Side-chain replacements in a nanobody against a class I SAM-dependent methyltransferase

The target was a class I SAM-dependent methyltransferase, or possibly one domain of it, with this sequence: MSQSQKNSAAPNEKLSFLESLARDVALVLKSLGGSAHQNVVIDCVAAMKRNRGEPVAPDLRNAVVEAFERYSQWFTRPFGEGSMRWALIAEPG

The binder was a 115-residue nanobody, which began as: QLQLVESGGGLVQAGGSMRLSCAASRNIRLDVVGWHRQAPGKQRELVAKILLSITYYADSVKGRFTISRDNTKNTVYLQMNSLKVEDTAVYYCAAESVPNGQTYWGQGTQVTVSS

The predicted pose of the binder on its target:
Amino acid sequence: MSQSQKNSAAPNEKLSFLESLARDVALVLKSLGGSAHQNVVIDCVAAMKRNRGEPVAPDLRNAVVEAFERYSQWFTRPFGEGSMRWALIAEPG
Amino acid sequence: QLQLVESGGGLVQAGGSMRLSCAASRNIRLDVVGWHRQAPGKQRELVAKILLSITYYADSVKGRFTISRDNTKNTVYLQMNSLKVEDTAVYYCAAESVPNGQTYWGQGTQVTVSS
């Protein structure tokens, strides 16, 4: 198999997209005072994307939850597993 | 129902400064609030907008204009510095509700920059 196929843009593009989303989520959380219910975060991120001329995918909710979970260096559930409330614990660099 | 009332416009010399205010009849913390302007014979254009603490500016005003808000007064401000004659326009405040996207407009305030 060629190295170009092993280095396909798909995995790198997914990580770049998810990190970009996580940075938007962090900015929204900071602007909301450091913590919020994920539904408020999702609505604000959707508004952000609309105002930048970016598409708002139907699966945005799932993508935001994935960003929260994968970027645990930035986000936590201050009320534990099962809570829909998230908090910013560190700002992205 | 949301009412928006602009104030602070008037006549100013080029190079001067002016601050516009947009007072809302309810809390607008979660609204996208913006300033638009329309000069005679031109289409209305976005100047600046704010969602929470996140700001956006038209290229023509970056570095000269600052949008901000005071949640205790339900008010959004536009600080305009280094004013130019081409900034002459009627300035309108607009607020877009985040959940439903409905937009409300103020009546406008005239800004006239003289050379």

The site lay on the target's helices, where L27, V28, L32, V40, C44, A47 and M48 offered nonpolar surface and S31, D43, R50, N51 and R52 offered polar or charged groups. Residues are numbered sequentially along each chain, not by an antibody scheme. All structures were modeled, so every effect on binding is a prediction rather than a measurement. Each mutant carried one replacement and was compared with the template, the best design up to that point.

I54->L, in the binder's CDR2 loop, reduced predicted binding. Leucine is the same size as isoleucine but branches farther from the backbone. Neither the starting design nor the mutant could be placed reliably on the target, so contacts could not explain the difference.

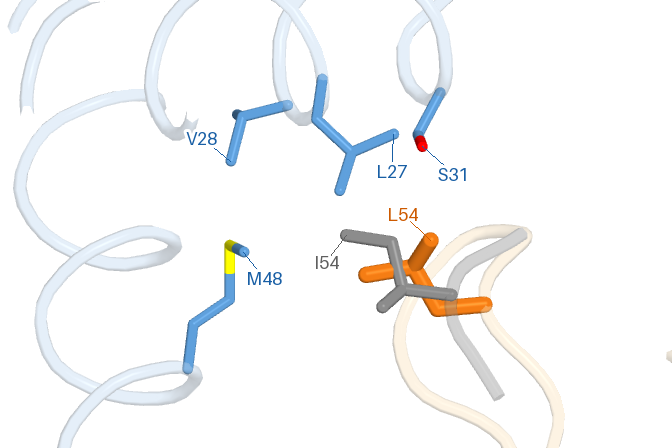
Binder replacement I54->L, with the old side chain in gray, the new one in orange and target L27, V28, S31 and M48 in blue. Each close-up shows one of several predicted models, with close polar atoms joined by dashes; the text counts only contacts that most of the models share.

Y56->L, also in CDR2, was predicted to be damaging. It exchanged an aromatic ring and its hydroxyl for a smaller aliphatic group. With the binder's placement uncertain before and after, no particular interaction could be blamed.

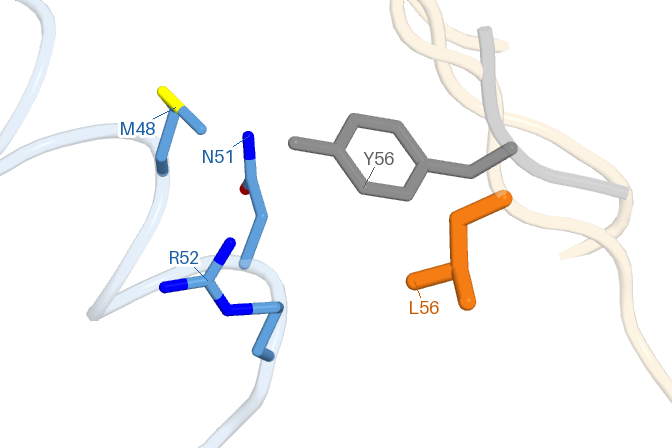
Y56->L with target M48, N51 and R52.

In CDR3, V98->N reduced predicted binding. A polar amide took the place of a small hydrophobic side chain, but again neither model was dependable enough to show the reason.

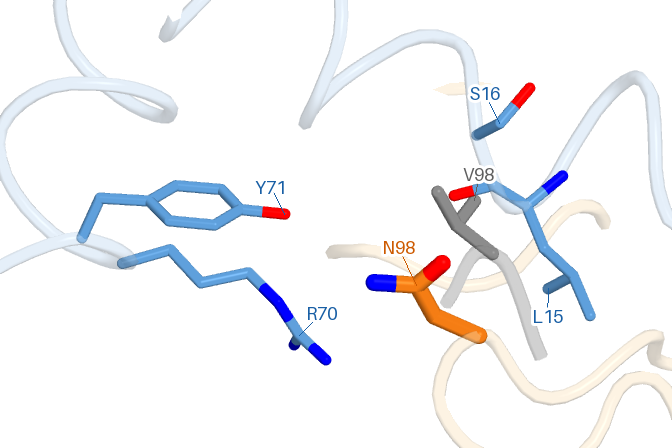
V98->N with target L15, S16, R70 and Y71, the template overlaid on the mutant's pose.

Predicted binding was also reduced by E96->R, a charge reversal in CDR3. The binding mode remained unresolved, leaving the result unexplained, and the starting design stayed the template.

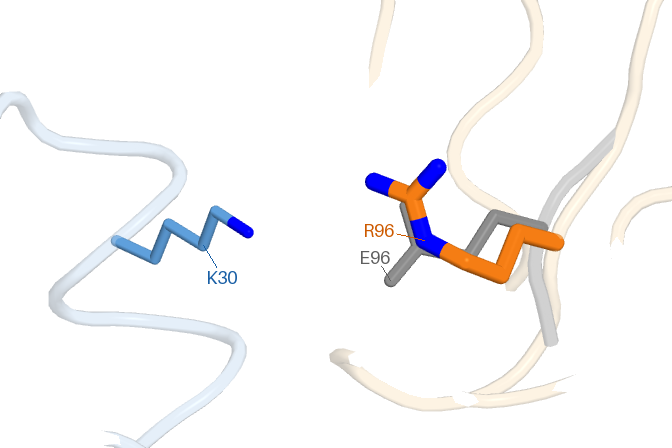
E96->R with target K30, the template overlaid on the mutant's pose.

G101->R, in CDR3, greatly improved predicted binding and was carried forward. The binder now adopted a well-defined position, with R101 lying against target R50. Two positive charges would ordinarily repel, but arginines can stack their flat guanidinium groups and touch along their aliphatic stems. Such packing may have outweighed the repulsion, and losing a flexible glycine may also have steadied the loop.

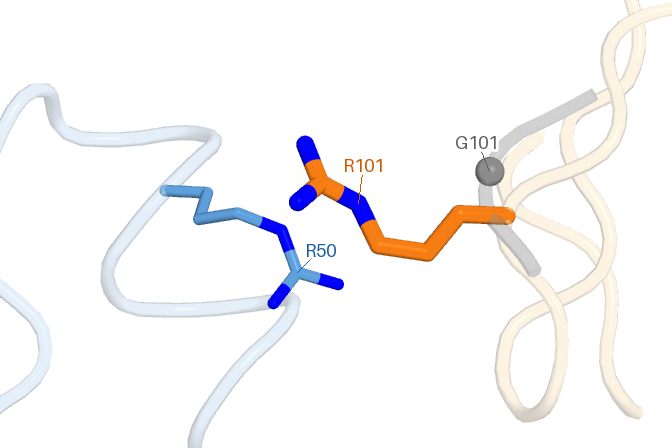
G101->R with target R50.

On this template, V98->E was predicted to be severely damaging. Binder V98 had nestled against target D43, C44 and A47, whereas the mutant had no reliable placement. Glutamate probably suffered beside the negative D43. Since neutral asparagine had also fared poorly, the broader inference was that this position preferred a nonpolar side chain.

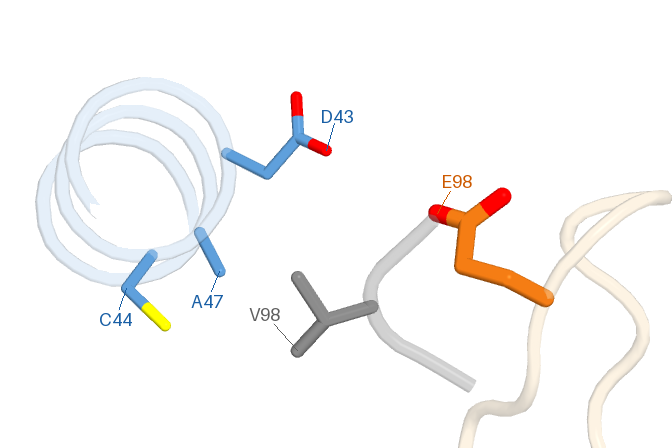
V98->E with target D43, C44 and A47, the mutant overlaid on the template's pose.

K49->H, in CDR2, sharply reduced predicted binding. The lysine had formed a hydrogen bond with target N51, and with histidine the complex was no longer well defined. A short, rigid ring may have been unable to reach as lysine's flexible chain did.

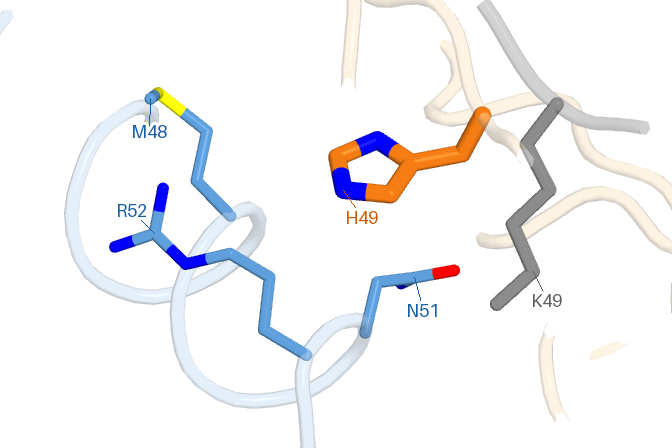
K49->H with target M48, N51 and R52.

L51->I, in the same loop, was predicted to be highly damaging. Binder L51 had rested on target A47, and the mutant lacked a dependable binding mode. Because the two isomers are similarly hydrophobic, shape was the likely cause: branching next to the backbone may have spoiled the fit.

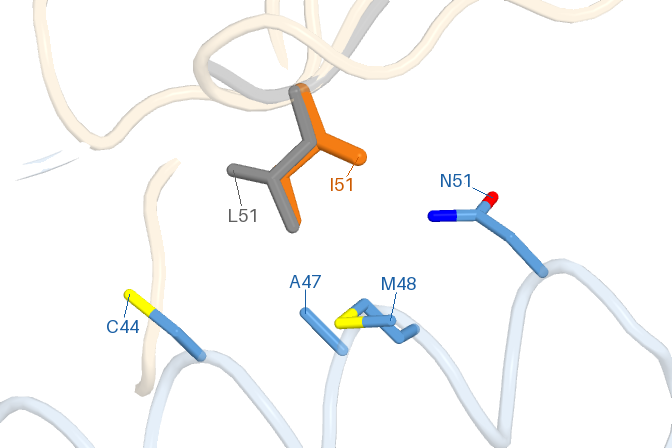
L51->I with target C44, A47, M48 and N51.

K49->T reduced predicted binding. Threonine still touched target N51 but did not keep the hydrogen bond. Elsewhere, binder L51 and V98 both lost target A47, while L51 gained target C44, binder I54 gained target V28, and binder E96 formed a salt bridge with target R50. Together with the histidine mutant, this suggested that lysine's reach toward N51 was hard to substitute.

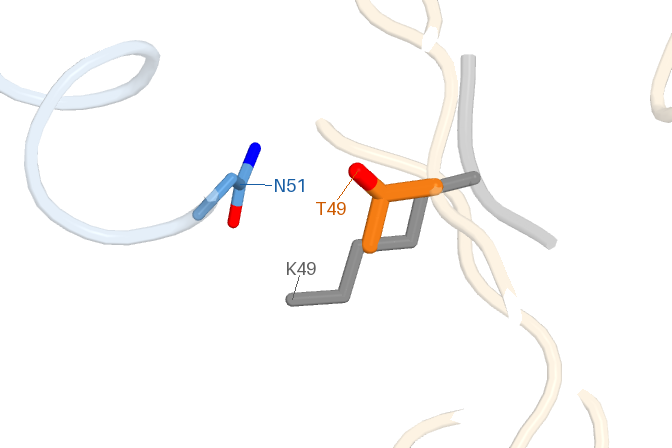
K49->T with target N51.

V32->F, in CDR1, left predicted binding essentially unchanged. Valine had only grazed target A47 and N51, and phenylalanine made fuller contact with both. Binder L51 shifted from target A47 to C44, binder I54 met target S31, and the salt bridge from binder E96 to target R50 appeared again. The ring seemed to rearrange the interface without net benefit, and the template kept valine.

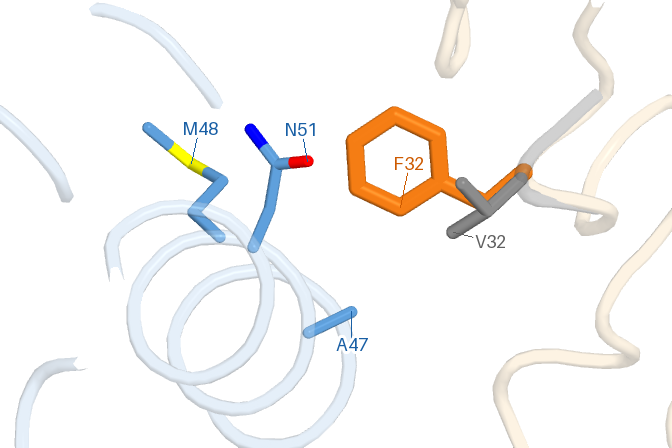
V32->F with target A47, M48 and N51.

L52->F, in CDR2, was predicted to be advantageous and joined R101 in the template. Leucine had contacted target S31 and L32, and phenylalanine kept both while extending to V28 and C44. A hydrogen bond from binder S53 to target S31 was lost, but covering more of this largely hydrophobic patch apparently repaid that cost.

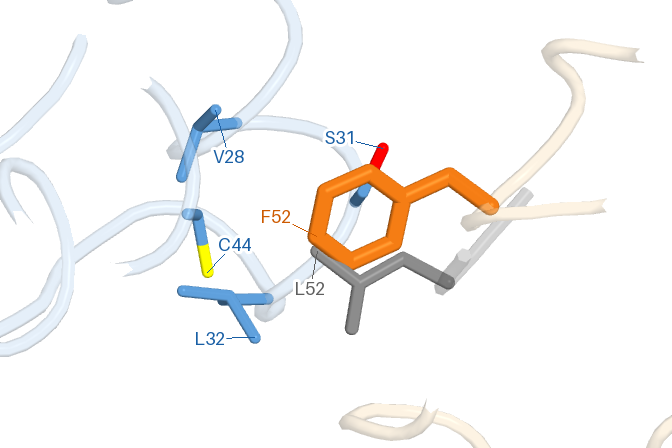
L52->F with target V28, S31, L32 and C44.

With V32->S, predicted binding was reduced. Serine turned valine's glancing contacts into a hydrogen bond with target N51, but binder K49 lost its own bond to that residue, and binder L30 left target V40. New contacts from binder L51 to target M48 and from binder E96 to target R50 did not compensate. Serine may have competed with lysine for N51, as the nonpolar valine and phenylalanine side chains could not.

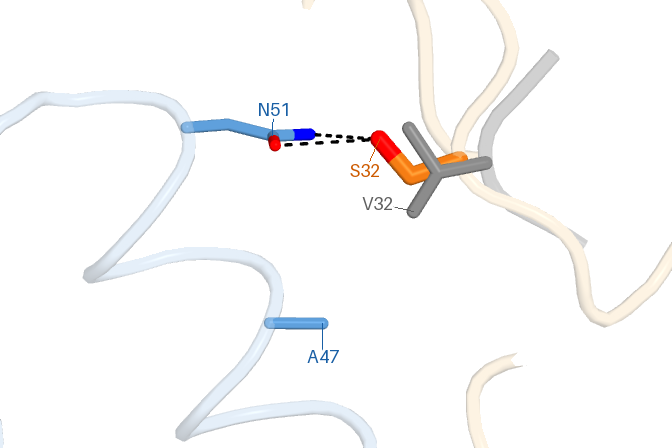
V32->S with target A47 and N51.

L30->F, in CDR1, greatly reduced predicted binding. Leucine had leaned against target V40, and the mutant could not be positioned with confidence. The exchange that had suited binder position 52 perhaps found too little room here.

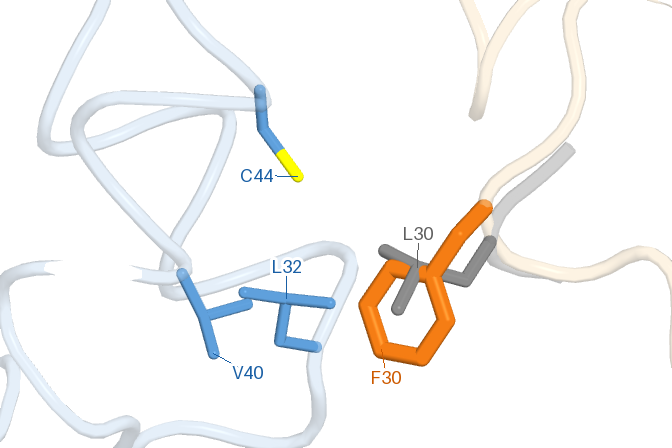
L30->F with target L32, V40 and C44.

Y56->F was predicted to be strongly damaging, although it removed only a hydroxyl. Tyrosine had lain against target N51 and R52, whereas phenylalanine merely brushed N51. Binder L30 also lost target V40, while binder L51 gained target M48. The hydroxyl may have helped seat the ring against these polar residues, which would also fit the earlier result with leucine.

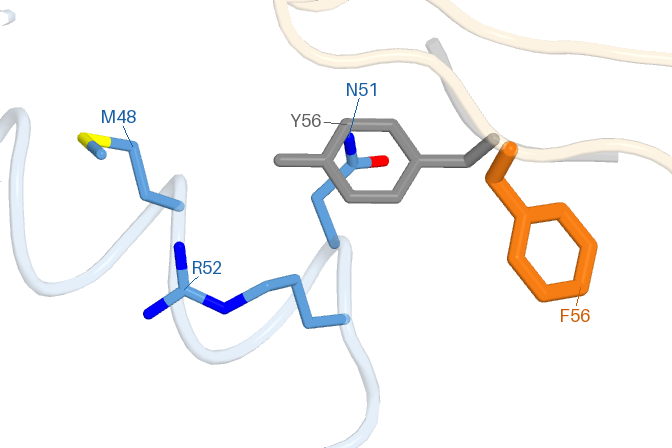
Y56->F with target M48, N51 and R52.

T55->P improved predicted binding and entered the template. Neither residue made persistent contact with the target, so contacts did not explain the gain. Proline restricts the backbone and may have held CDR2 in a suitable shape.

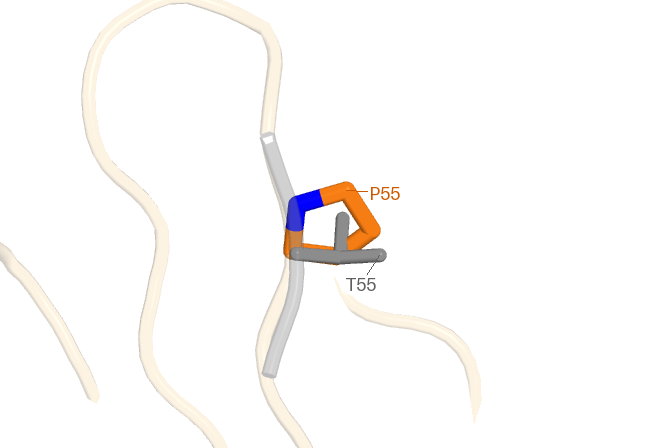
T55->P, with no target residue near enough to be drawn.

R101->W drastically reduced predicted binding, so arginine was retained. The template's contact with target R50 gave way to an uncertain binding mode. Tryptophan removed the like-charge pairing and offered a broad flat face, so bulk or the absence of glycine alone seemed insufficient to explain arginine's advantage. Its flexibility or polar tip probably mattered too.

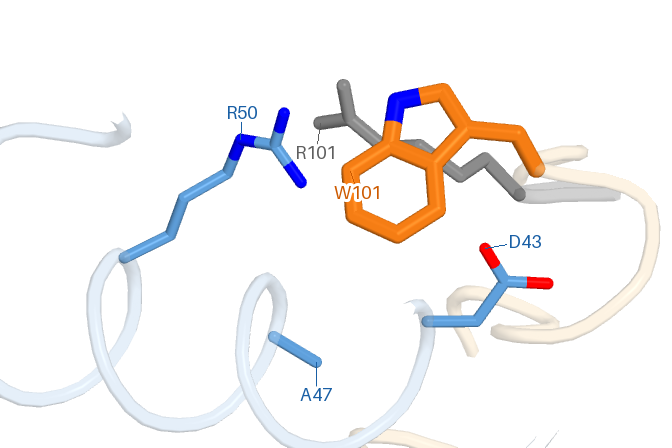
R101->W with target D43, A47 and R50.

The best design overall was L52->F + T55->P + G101->R, with a confidently modeled interface and greatly improved predicted binding over the start. Its sequence was: QLQLVESGGGLVQAGGSMRLSCAASRNIRLDVVGWHRQAPGKQRELVAKILFSIPYYADSVKGRFTISRDNTKNTVYLQMNSLKVEDTAVYYCAAESVPNRQTYWGQGTQVTVSS

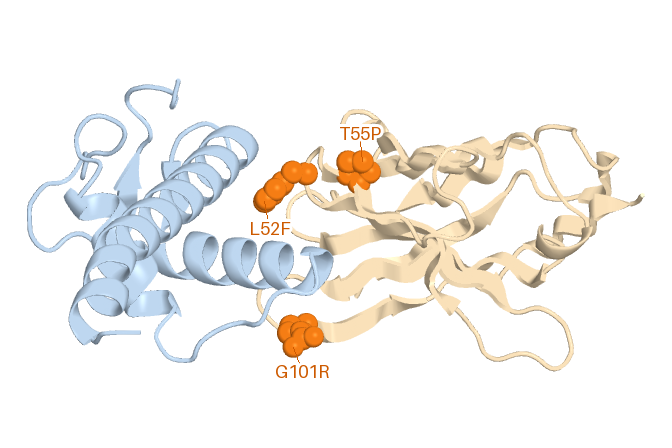
The final complex, with the target in pale blue, the binder in pale orange and the side chains that differ from the start as orange spheres.

The predictions favored a binder that covered the target's nonpolar surface with closely fitted hydrophobic side chains. In the final model, CDR2 supplied an aromatic F52 against target V28, S31, L32 and C44, along with L51 against target A47 and M48 and I54 against target L27. CDR1 added the aliphatic L30, now touching target L32, and CDR3 added the small, nonpolar V98 against target D43, C44 and A47. The polar part of the site favored long side chains with polar ends: binder K49 hydrogen-bonded to target N51, binder Y56 lay against target N51 and R52, and binder R101 met target R50. Proline was preferred at binder position 55 without direct contact.

The predictions argued against polar side chains at binder positions 32 and 98, aromatic bulk at 30 and 101, shorter residues at 49, charge reversal at 96 and loss of the hydroxyl at 56. Even swapping leucine and isoleucine at 51 or 54 was disfavored. A new hydrogen bond or salt bridge was no sure benefit when existing contacts were lost alongside it.